# Substitutions in an antibody Fv against a bacterial protein

The target is a bacterial dinitrogenase iron-molybdenum cofactor biosynthesis protein.

Target sequence: MKVAVGVNDAGMIASHLGKTKIFLIFSKVGDEVSFVDRRVTDGQHTNHIIDDINDCDAVISGKIGAGMVESLKKINIEAVIQEDIADPFEAVESMKV

Starting Fv, numbered sequentially along each chain: VH: EVQLVQSGAEVKKPGSSVKVSCKASGGTFIRYIISWVRQAPGQGLEWMGAILPILGKANYAQKFQGRVTITADESTSTAYMELSSLRSEDTAVYYCARKPYVGDSTTYWGQGTLVTVSS VL: NFMLTQPHSVSESPGKTVTISCTRSSGIILPGDIQWYQQRPGSAPTTVIYEDDKRPSGVPDRFSGSIDSSSNSASLTISGLKTEDEADYYCQSSGFSWLESIFGGGTKLTVL

The two are predicted to dock like this:
């Protein structure tokens, strides 16, 4: 399972997907979480976001607009809204498998 | 256990460069901020700069801007600090220090690396 | 930049209590932002207090930290002083710039 996490300039989960500066890419196999890649992004453009993460199974961010959730669903990417955890590693580790 | 092991002491001539290594063990290397701090003989601690490897980004104290480069090698769990255009005033013990970039803020220190700049 | 000001030296007898101050010159000390380091002669610093008042594993409970908002200062308090506590002590906060650390000037503790 490949998981993208949208982060701000400080490496914390972005308050909403449009504020993403970097996607951190993780591999999750059971309880095992591995960092795989980092991808600089232009979070202002929807098609750039989709292009950056189209190989992922899920994306974690703060707020995600309903239109974006539907666009991601069409390409089999689960949108995971995370407003309580700021740490990308903790957010991926806490995902249910 | 967390351990930071630095490269050995160096004697350098004015105008040359030095590159100090800091190998980390314990934990996941990219989850930490690696800071570089120096201490001249009889003096206090002076922050030089730091790197956050998960973002691949470093920041430097204004005093060292243009002379210092901090890098990290994820494959070897090693951070590096390179200081160029060395002067006698750069004679100091150079420390690396590590803390998580999120969560527990406890700092761990390397053993220090003496760099002596003399003609 | 702001400064963290510490007394240059303090001294006290074994078994007594000493307090080392760390005063921030401008701006308010942020909650959880203060760390304290012990440095014995010839050795690297080690953390004795983090997040203002927390002790790392292995640090005796006679070491404590506190913040006084009215004086914009942090304090390290060492009770039941032992001769092995003789060291230099530094406070540290984050600075204004990303990843920046600001250190106090250091305090030499002598145990007489």
């Amino acid at each position: 399972m490949k998981v993208a996490v949208g982060v701000n300039d400080a490496g914390m989960i972005a308050s909403h997907l449009g504020k993403t500066k970097i996607f951190l890419i993780f591999s999750k196999v059971g309880d095992e979480v591995s960092f795989v890649d980092r991808r600089v992004t232009d979070g202002q453009h929807t098609n750039h976001i989709i292009d950056d993460i189209n190989d992922c199974d899920a994306v974690i961010s703060g707020k995600i607009g309903a239109g974006m959730v539907e666009s991601l669903k069409k390409i089999n990417i689960e949108a995971v809204i995370q407003e309580d955890i700021a740490d990308p590693f903790e957010a991926v580790e806490s995902m249910k498998v | 256990e967390v351990q930071l092991v630095q490269s050995g002491a160096e004697v350098k001539k004015p105008g040359s460069s030095v590159k100090v290594s800091c190998k980390a063990s314990g934990g996941t290397f990219i989850r930490y901020i690696i800071s570089w701090v120096r201490q001249a003989p009889g003096q206090g601690l002076e922050w030089m700069g730091a790197i956050l490897p998960i973002l691949g980004k470093a920041n430097y104290a204004q005093k060292f801007q243009g002379r210092v480069t901090i890098t990290a090698d994820e494959s070897t769990s090693t951070a590096y600090m390179e200081l160029s255009s060395l002067r006698s005033e750069d004679t100091a013990v150079y420390y690396c220090a590590r803390k998580p970039y999120v969560g527990d803020s406890t700092t761990y220190w390397g053993q220090g690396t003496l760099v002596t700049v003399s003609s | 930049n702001f400064m963290l000001t510490q007394p240059h030296s303090v001294s006290e007898s074994p078994g007594k209590t000493v307090t080392i101050s760390c005063t921030r010159s401008s701006g308010i000390i942020l909650p959880g932002d203060i760390q304290w380091y012990q440095q014995r002669p010839g050795s690297a610093p080690t953390t004795v207090i983090y997040e203002d008042d927390k002790r790392p594993s292995g640090v005796p409970d006679r070491f404590s930290g506190s913040i006084d908002s009215s004086s914009n200062s942090a304090s390290l308090t060492i009770s039941g002083l032992k001769t092995e506590d003789e060291a230099d002590y530094y406070c540290q906060s984050s600075g204004f710039s990303w990843l920046e650390s600001i250190f106090g000037g250091g305090t030499k503790l002598t145990v007489l």

Every structure here, and every verdict on whether binding rises, falls or holds steady, is computed rather than measured.

## 1. VH R31L, L55H and Y101F

Together, VH R31L, L55H and Y101F appear to impair predicted binding severely. In the starting design, VH R31 in CDR-H1 forms salt bridges with target D87 and E93 and lies against target F89. VH L55 in CDR-H2 nestles against target A10, G11 and I22, while VH Y101 in CDR-H3 hydrogen-bonds to the backbone of target G11.

The mutant gives up a charge and a hydroxyl and makes a hydrophobic position more polar. It cannot be placed reliably on the target, and no single substitution can be blamed. The starting design remains the current lead.

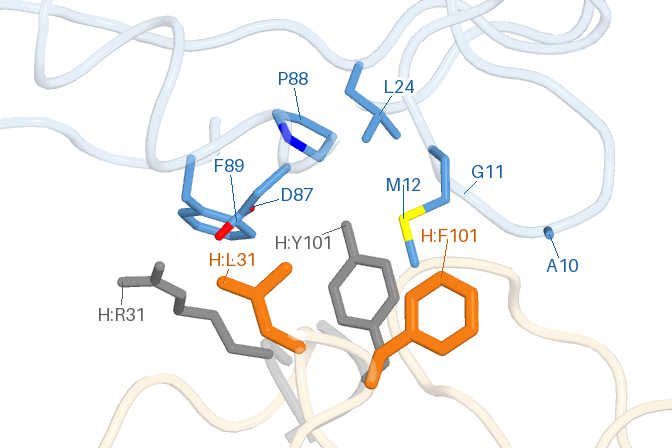
VH Y101F and R31L are overlaid on the lead's pose near target G11, D87 and F89, with old side chains gray, new ones orange and target residues blue. Dashes in these pictures mark polar contacts in a single prediction; the text follows the consensus of the predictions, so the two can differ.

## 2. VH R31A

Scoring VH R31A suggests far poorer predicted binding. Alanine has neither the charge to pair with target D87 and E93 nor the length to cover target F89, and no dependable binding arrangement emerges. Because this substitution stands alone, it points to the arginine as an anchor. The current lead is kept.

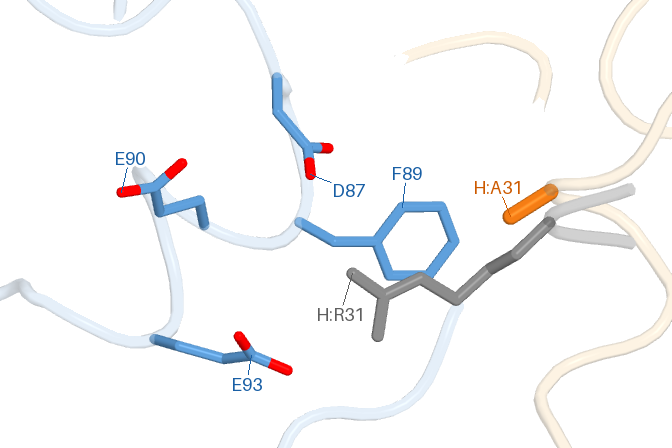
VH R31A is overlaid on the lead's pose beside target D87, F89, E90 and E93.

## 3. VH V102A

In the VH V102A mutant, the binder's modelled hold on the target is about the same. This CDR-H3 valine touches target M12 and D87, whereas the shorter alanine reaches only D87. Next door, VH Y101 shifts its hydrogen bond from the backbone of target G11 to that of target A10 and settles against that residue, which may offset the small loss. The current lead keeps valine.

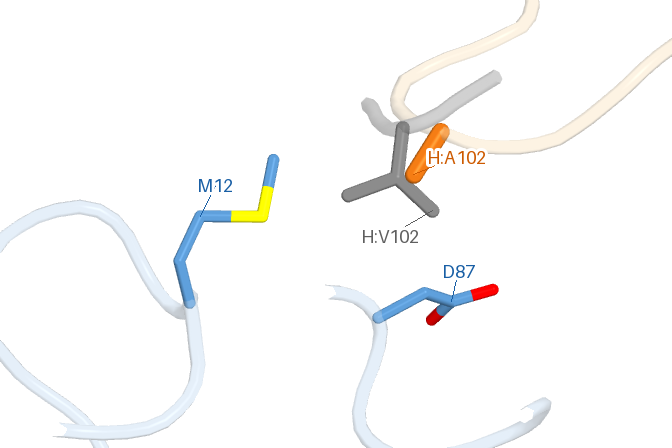
VH V102A is shown with target M12 and D87.

## 4. VH G56L

Following VH G56L, the complex shows greatly improved predicted binding. Glycine at this CDR-H2 position only grazes target R38, but leucine supplies a side chain that rests against it. Although arginine is charged at its tip, its stem offers a nonpolar surface that suits leucine.

Neighbouring VH K57 also gains a hydrogen bond to the backbone of target D9. The benefit may therefore come from both added packing and a better seated loop. This mutant becomes the current lead.

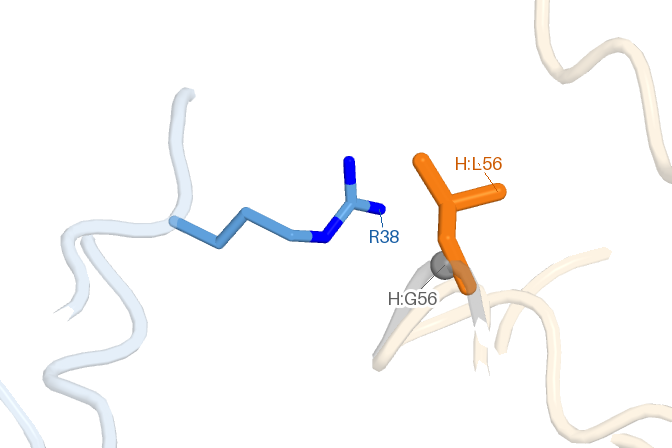
VH G56L is shown with target R38.

## 5. VH I30V

Given VH I30V, the mutant is expected to surpass the current lead in binding the target. The CDR-H1 isoleucine contacts target F35 and F89, while valine, one carbon smaller, keeps only F35. Losing a contact does not explain a gain, though the smaller branched side chain may fit more easily beside these rings. VH I30V is carried forward with G56L.

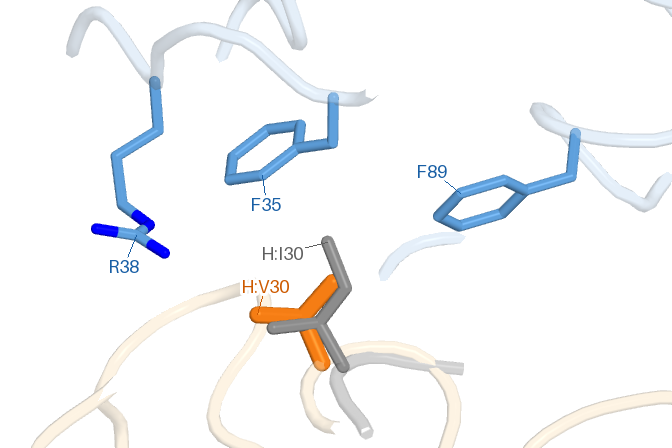
VH I30V is shown with target F35, R38 and F89.

## 6. VH R31H

Computed against the current lead, VH R31H is strongly negative for binding. Histidine is shorter than arginine and mostly uncharged at neutral pH, so it probably cannot sustain the salt bridges to target D87 and E93. Its ring could in principle lie against target F89, but the mutant's position on the target is uncertain. The substitution is dropped.

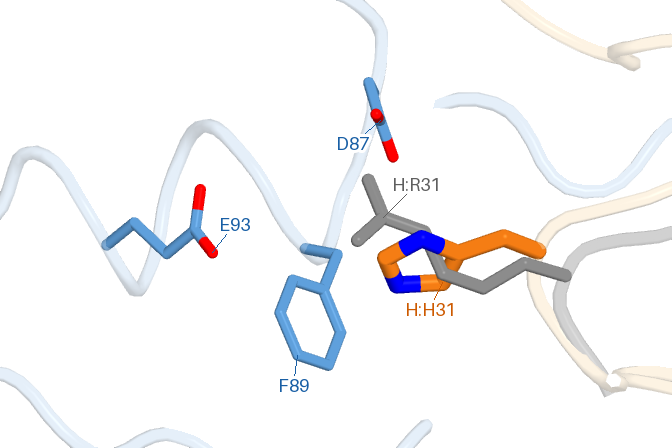
VH R31H is shown with target D87, F89 and E93.

## 7. VH R31V

VH R31V appears to weaken predicted binding sharply. Valine offers nonpolar surface that might suit target F89, but nothing for the two acidic residues that arginine engages. Again no trustworthy complex results, suggesting that a small hydrophobic group is not enough here. The current lead retains arginine.

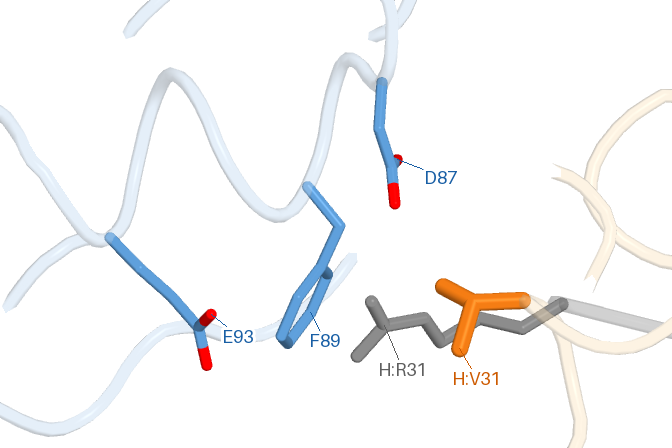
VH R31V is shown beside target D87, F89 and E93.

## 8. VH Y101A

Scoring VH Y101A suggests poorer binding in the model. In the current lead, the tyrosine covers target G11 and M12 and hydrogen-bonds to the G11 backbone. Alanine makes no lasting contact, and a new one between VH T28 and target F89 apparently does not compensate.

The penalty is milder than those at VH R31, which suggests a supporting role for the tyrosine. The current lead stands.

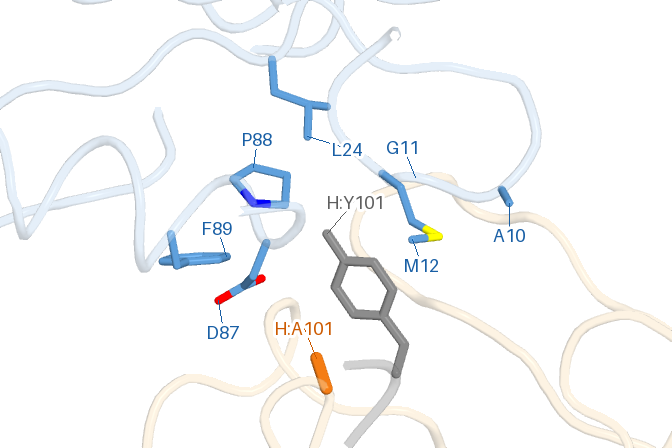
VH Y101A is shown with target residues including A10, G11, M12 and F89.

## 9. VH R31S, L52F and L56N

With VH R31S, L52F and L56N, the binder's predicted hold is much weaker. Serine removes the charge that pairs with target D87 and E93. Phenylalanine adds bulk in CDR-H2 where VH L52 just brushes target A10, and polar asparagine replaces the leucine lying against target R38.

The mutant has no reliable placement. Earlier results suggest that losing VH R31 could suffice, so little can be learned about the other two substitutions. None is kept.

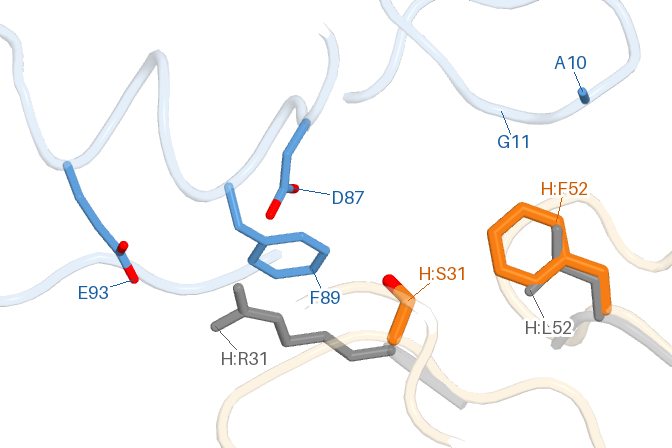
VH R31S and L52F are overlaid on the lead's pose near target A10, G11, D87, F89 and E93.

## 10. VH R31V, L52I and I54D

Following VH R31V, L52I and I54D, the complex shows heavily impaired computed binding. In the current lead, VH I54 in CDR-H2 sits among target L24, F35 and F89, and its backbone hydrogen-bonds to target R38. Burying a charged aspartate in that hydrophobic patch is likely to be costly, whereas VH L52I is conservative.

However, VH R31V is already very damaging alone, and the modelled complex is too uncertain to separate the effects. The current lead is unchanged.

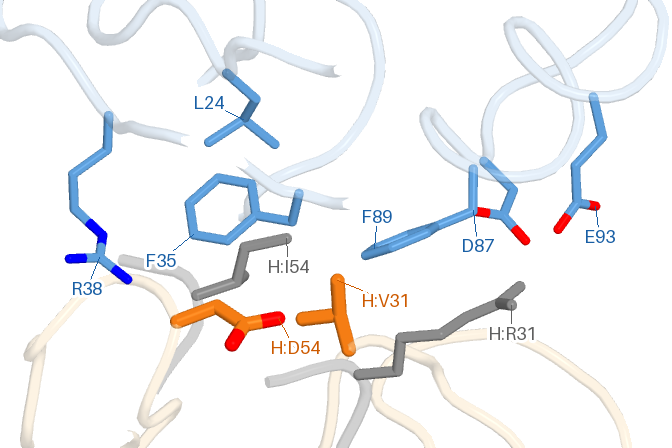
VH I54D and R31V are overlaid on the lead's pose near target L24, F35, R38, D87, F89 and E93.

## 11. VH R31K, L52S and L56I

Given VH R31K, L52S and L56I, the mutant is expected to fall far short of the current lead in binding. Lysine preserves the positive charge facing target D87 and E93 but lacks arginine's broad, flat hydrogen-bonding group. Serine shrinks the side chain near target A10, and isoleucine changes the branching beside target R38.

No clear binding mode emerges. Keeping the charge does not protect this combination, but lysine is not tested alone. All three substitutions are set aside.

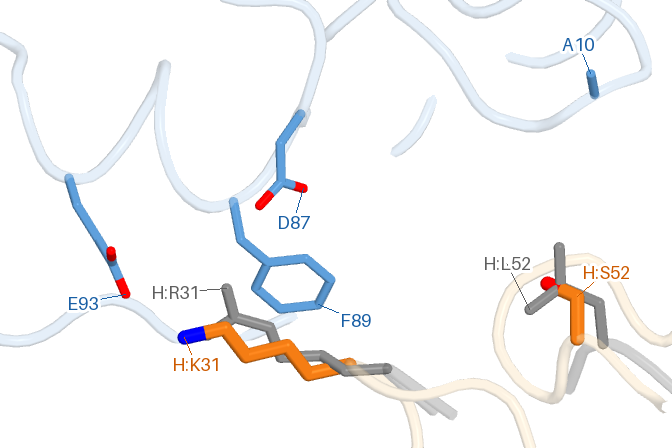
VH R31K and L52S are shown with target A10, D87, F89 and E93.

## 12. VH P53I with VL D53S and S101K

Computed against the current lead, VH P53I with VL D53S and S101K is positive for binding. In CDR-H2, VH I53 keeps the backbone hydrogen bond that proline makes to target R38. The two VL positions, in CDR-L2 and CDR-L3, have no persistent contact with the target before or after.

Elsewhere, VH V30 gains contact with target F89, and VH L55 loses contact with target A10. Replacing a rigid proline may let the loop adjust, and the VL substitutions make the Fv more positive, but the contacts do not establish the cause. All three enter the current lead.

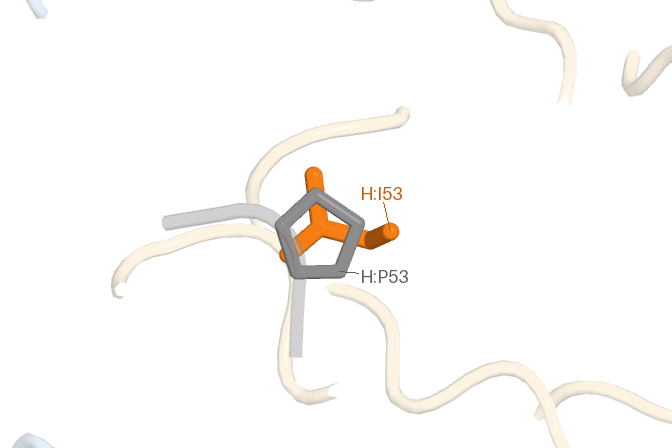
VH P53I is shown, with no target residue near enough to be drawn.

## 13. VH V30E, L52D and K57A

VH V30E, L52D and K57A appear to reduce predicted binding drastically. In the current lead, VH V30 lies against target F35 and F89, VH L52 now rests on target A10, and VH K57 only skims target D9.

The mutant puts carboxylates at two nonpolar contacts and removes a positive charge near an aspartate. Poor burial and repulsion are both plausible, but without a credible complex their shares are unknown. The current lead stays.

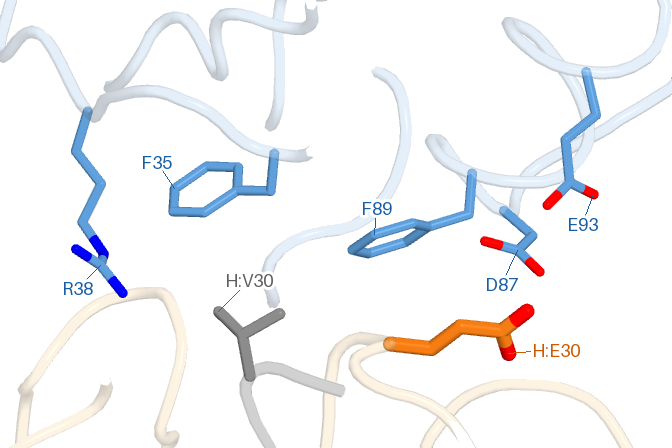
VH V30E is overlaid on the lead's pose near target F35, R38, D87, F89 and E93.

## 14. VH V102A

Scoring VH V102A on the updated lead suggests essentially unchanged predicted binding. This time alanine keeps both of valine's partners, target M12 and D87. Similar outcomes in two backgrounds imply that valine's extra methyl groups add little. The substitution is not adopted.

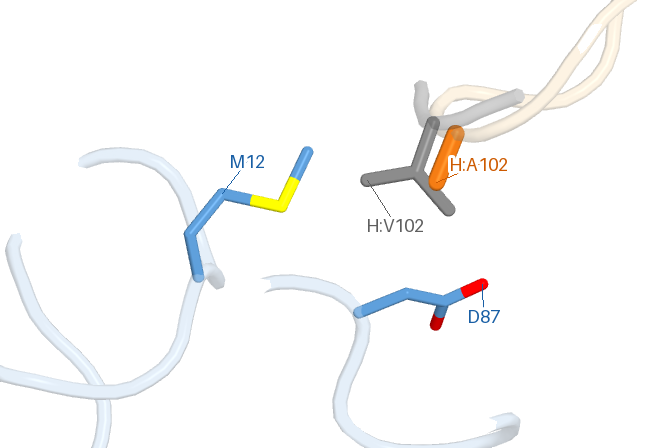
VH V102A is shown beside target M12 and D87.

## 15. VH Y101M

In the VH Y101M mutant, the binder's modelled hold is weaker. Methionine still lies against target G11 and M12, but the hydrogen bond to the G11 backbone is gone. Since alanine also falls short, tyrosine's advantage probably lies in its hydroxyl, its rigid ring or both. The current lead keeps tyrosine.

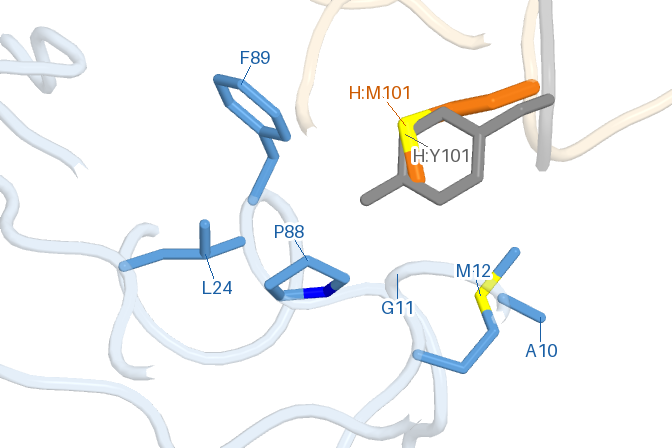
VH Y101M is shown with target residues including A10, G11 and M12.

## The final design and what the target wants

The best design is mutant 12, which carries VH I30V, P53I and G56L with VL D53S and S101K. It is predicted to bind far better than the starting Fv, and its interface is modelled with confidence.

Final Fv: VH: EVQLVQSGAEVKKPGSSVKVSCKASGGTFVRYIISWVRQAPGQGLEWMGAILIILLKANYAQKFQGRVTITADESTSTAYMELSSLRSEDTAVYYCARKPYVGDSTTYWGQGTLVTVSS VL: NFMLTQPHSVSESPGKTVTISCTRSSGIILPGDIQWYQQRPGSAPTTVIYEDSKRPSGVPDRFSGSIDSSSNSASLTISGLKTEDEADYYCQSSGFSWLEKIFGGGTKLTVL

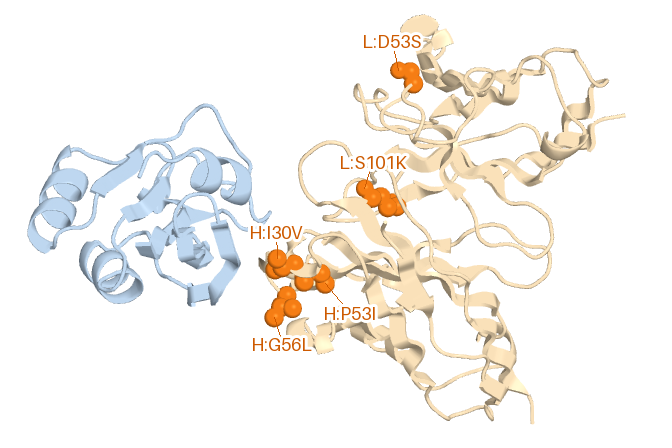
The whole final complex is shown with the target pale blue, the binder pale orange and side chains that differ from the start as orange spheres.

The predictions favor an interface carried by VH and anchored by VH R31, which in the final model pairs with target D87 and lies against target F89. They favor aliphatic side chains around it: VH V30 and I54 on the patch around target F35 and F89, VH L52 at target A10, and VH L55 by target G11 and I22. For the last three binder residues, the evidence comes only from contacts and combined substitutions.

Target R38 is engaged in several ways, through backbone hydrogen bonds from VH I53 and I54, a salt bridge from framework residue VH E74, and packing from VH L56, whose introduction gives the largest predicted gain. At target G11, the predictions favor VH Y101, which both packs and hydrogen-bonds, while VH position 102 accepts valine or alanine.

The predictions argue against replacing VH R31, trading VH Y101 for alanine or methionine, or leaving VH position 56 without a side chain. More tentatively, they argue against acidic residues at VH positions 30, 52 and 54, where the target presents nonpolar surface.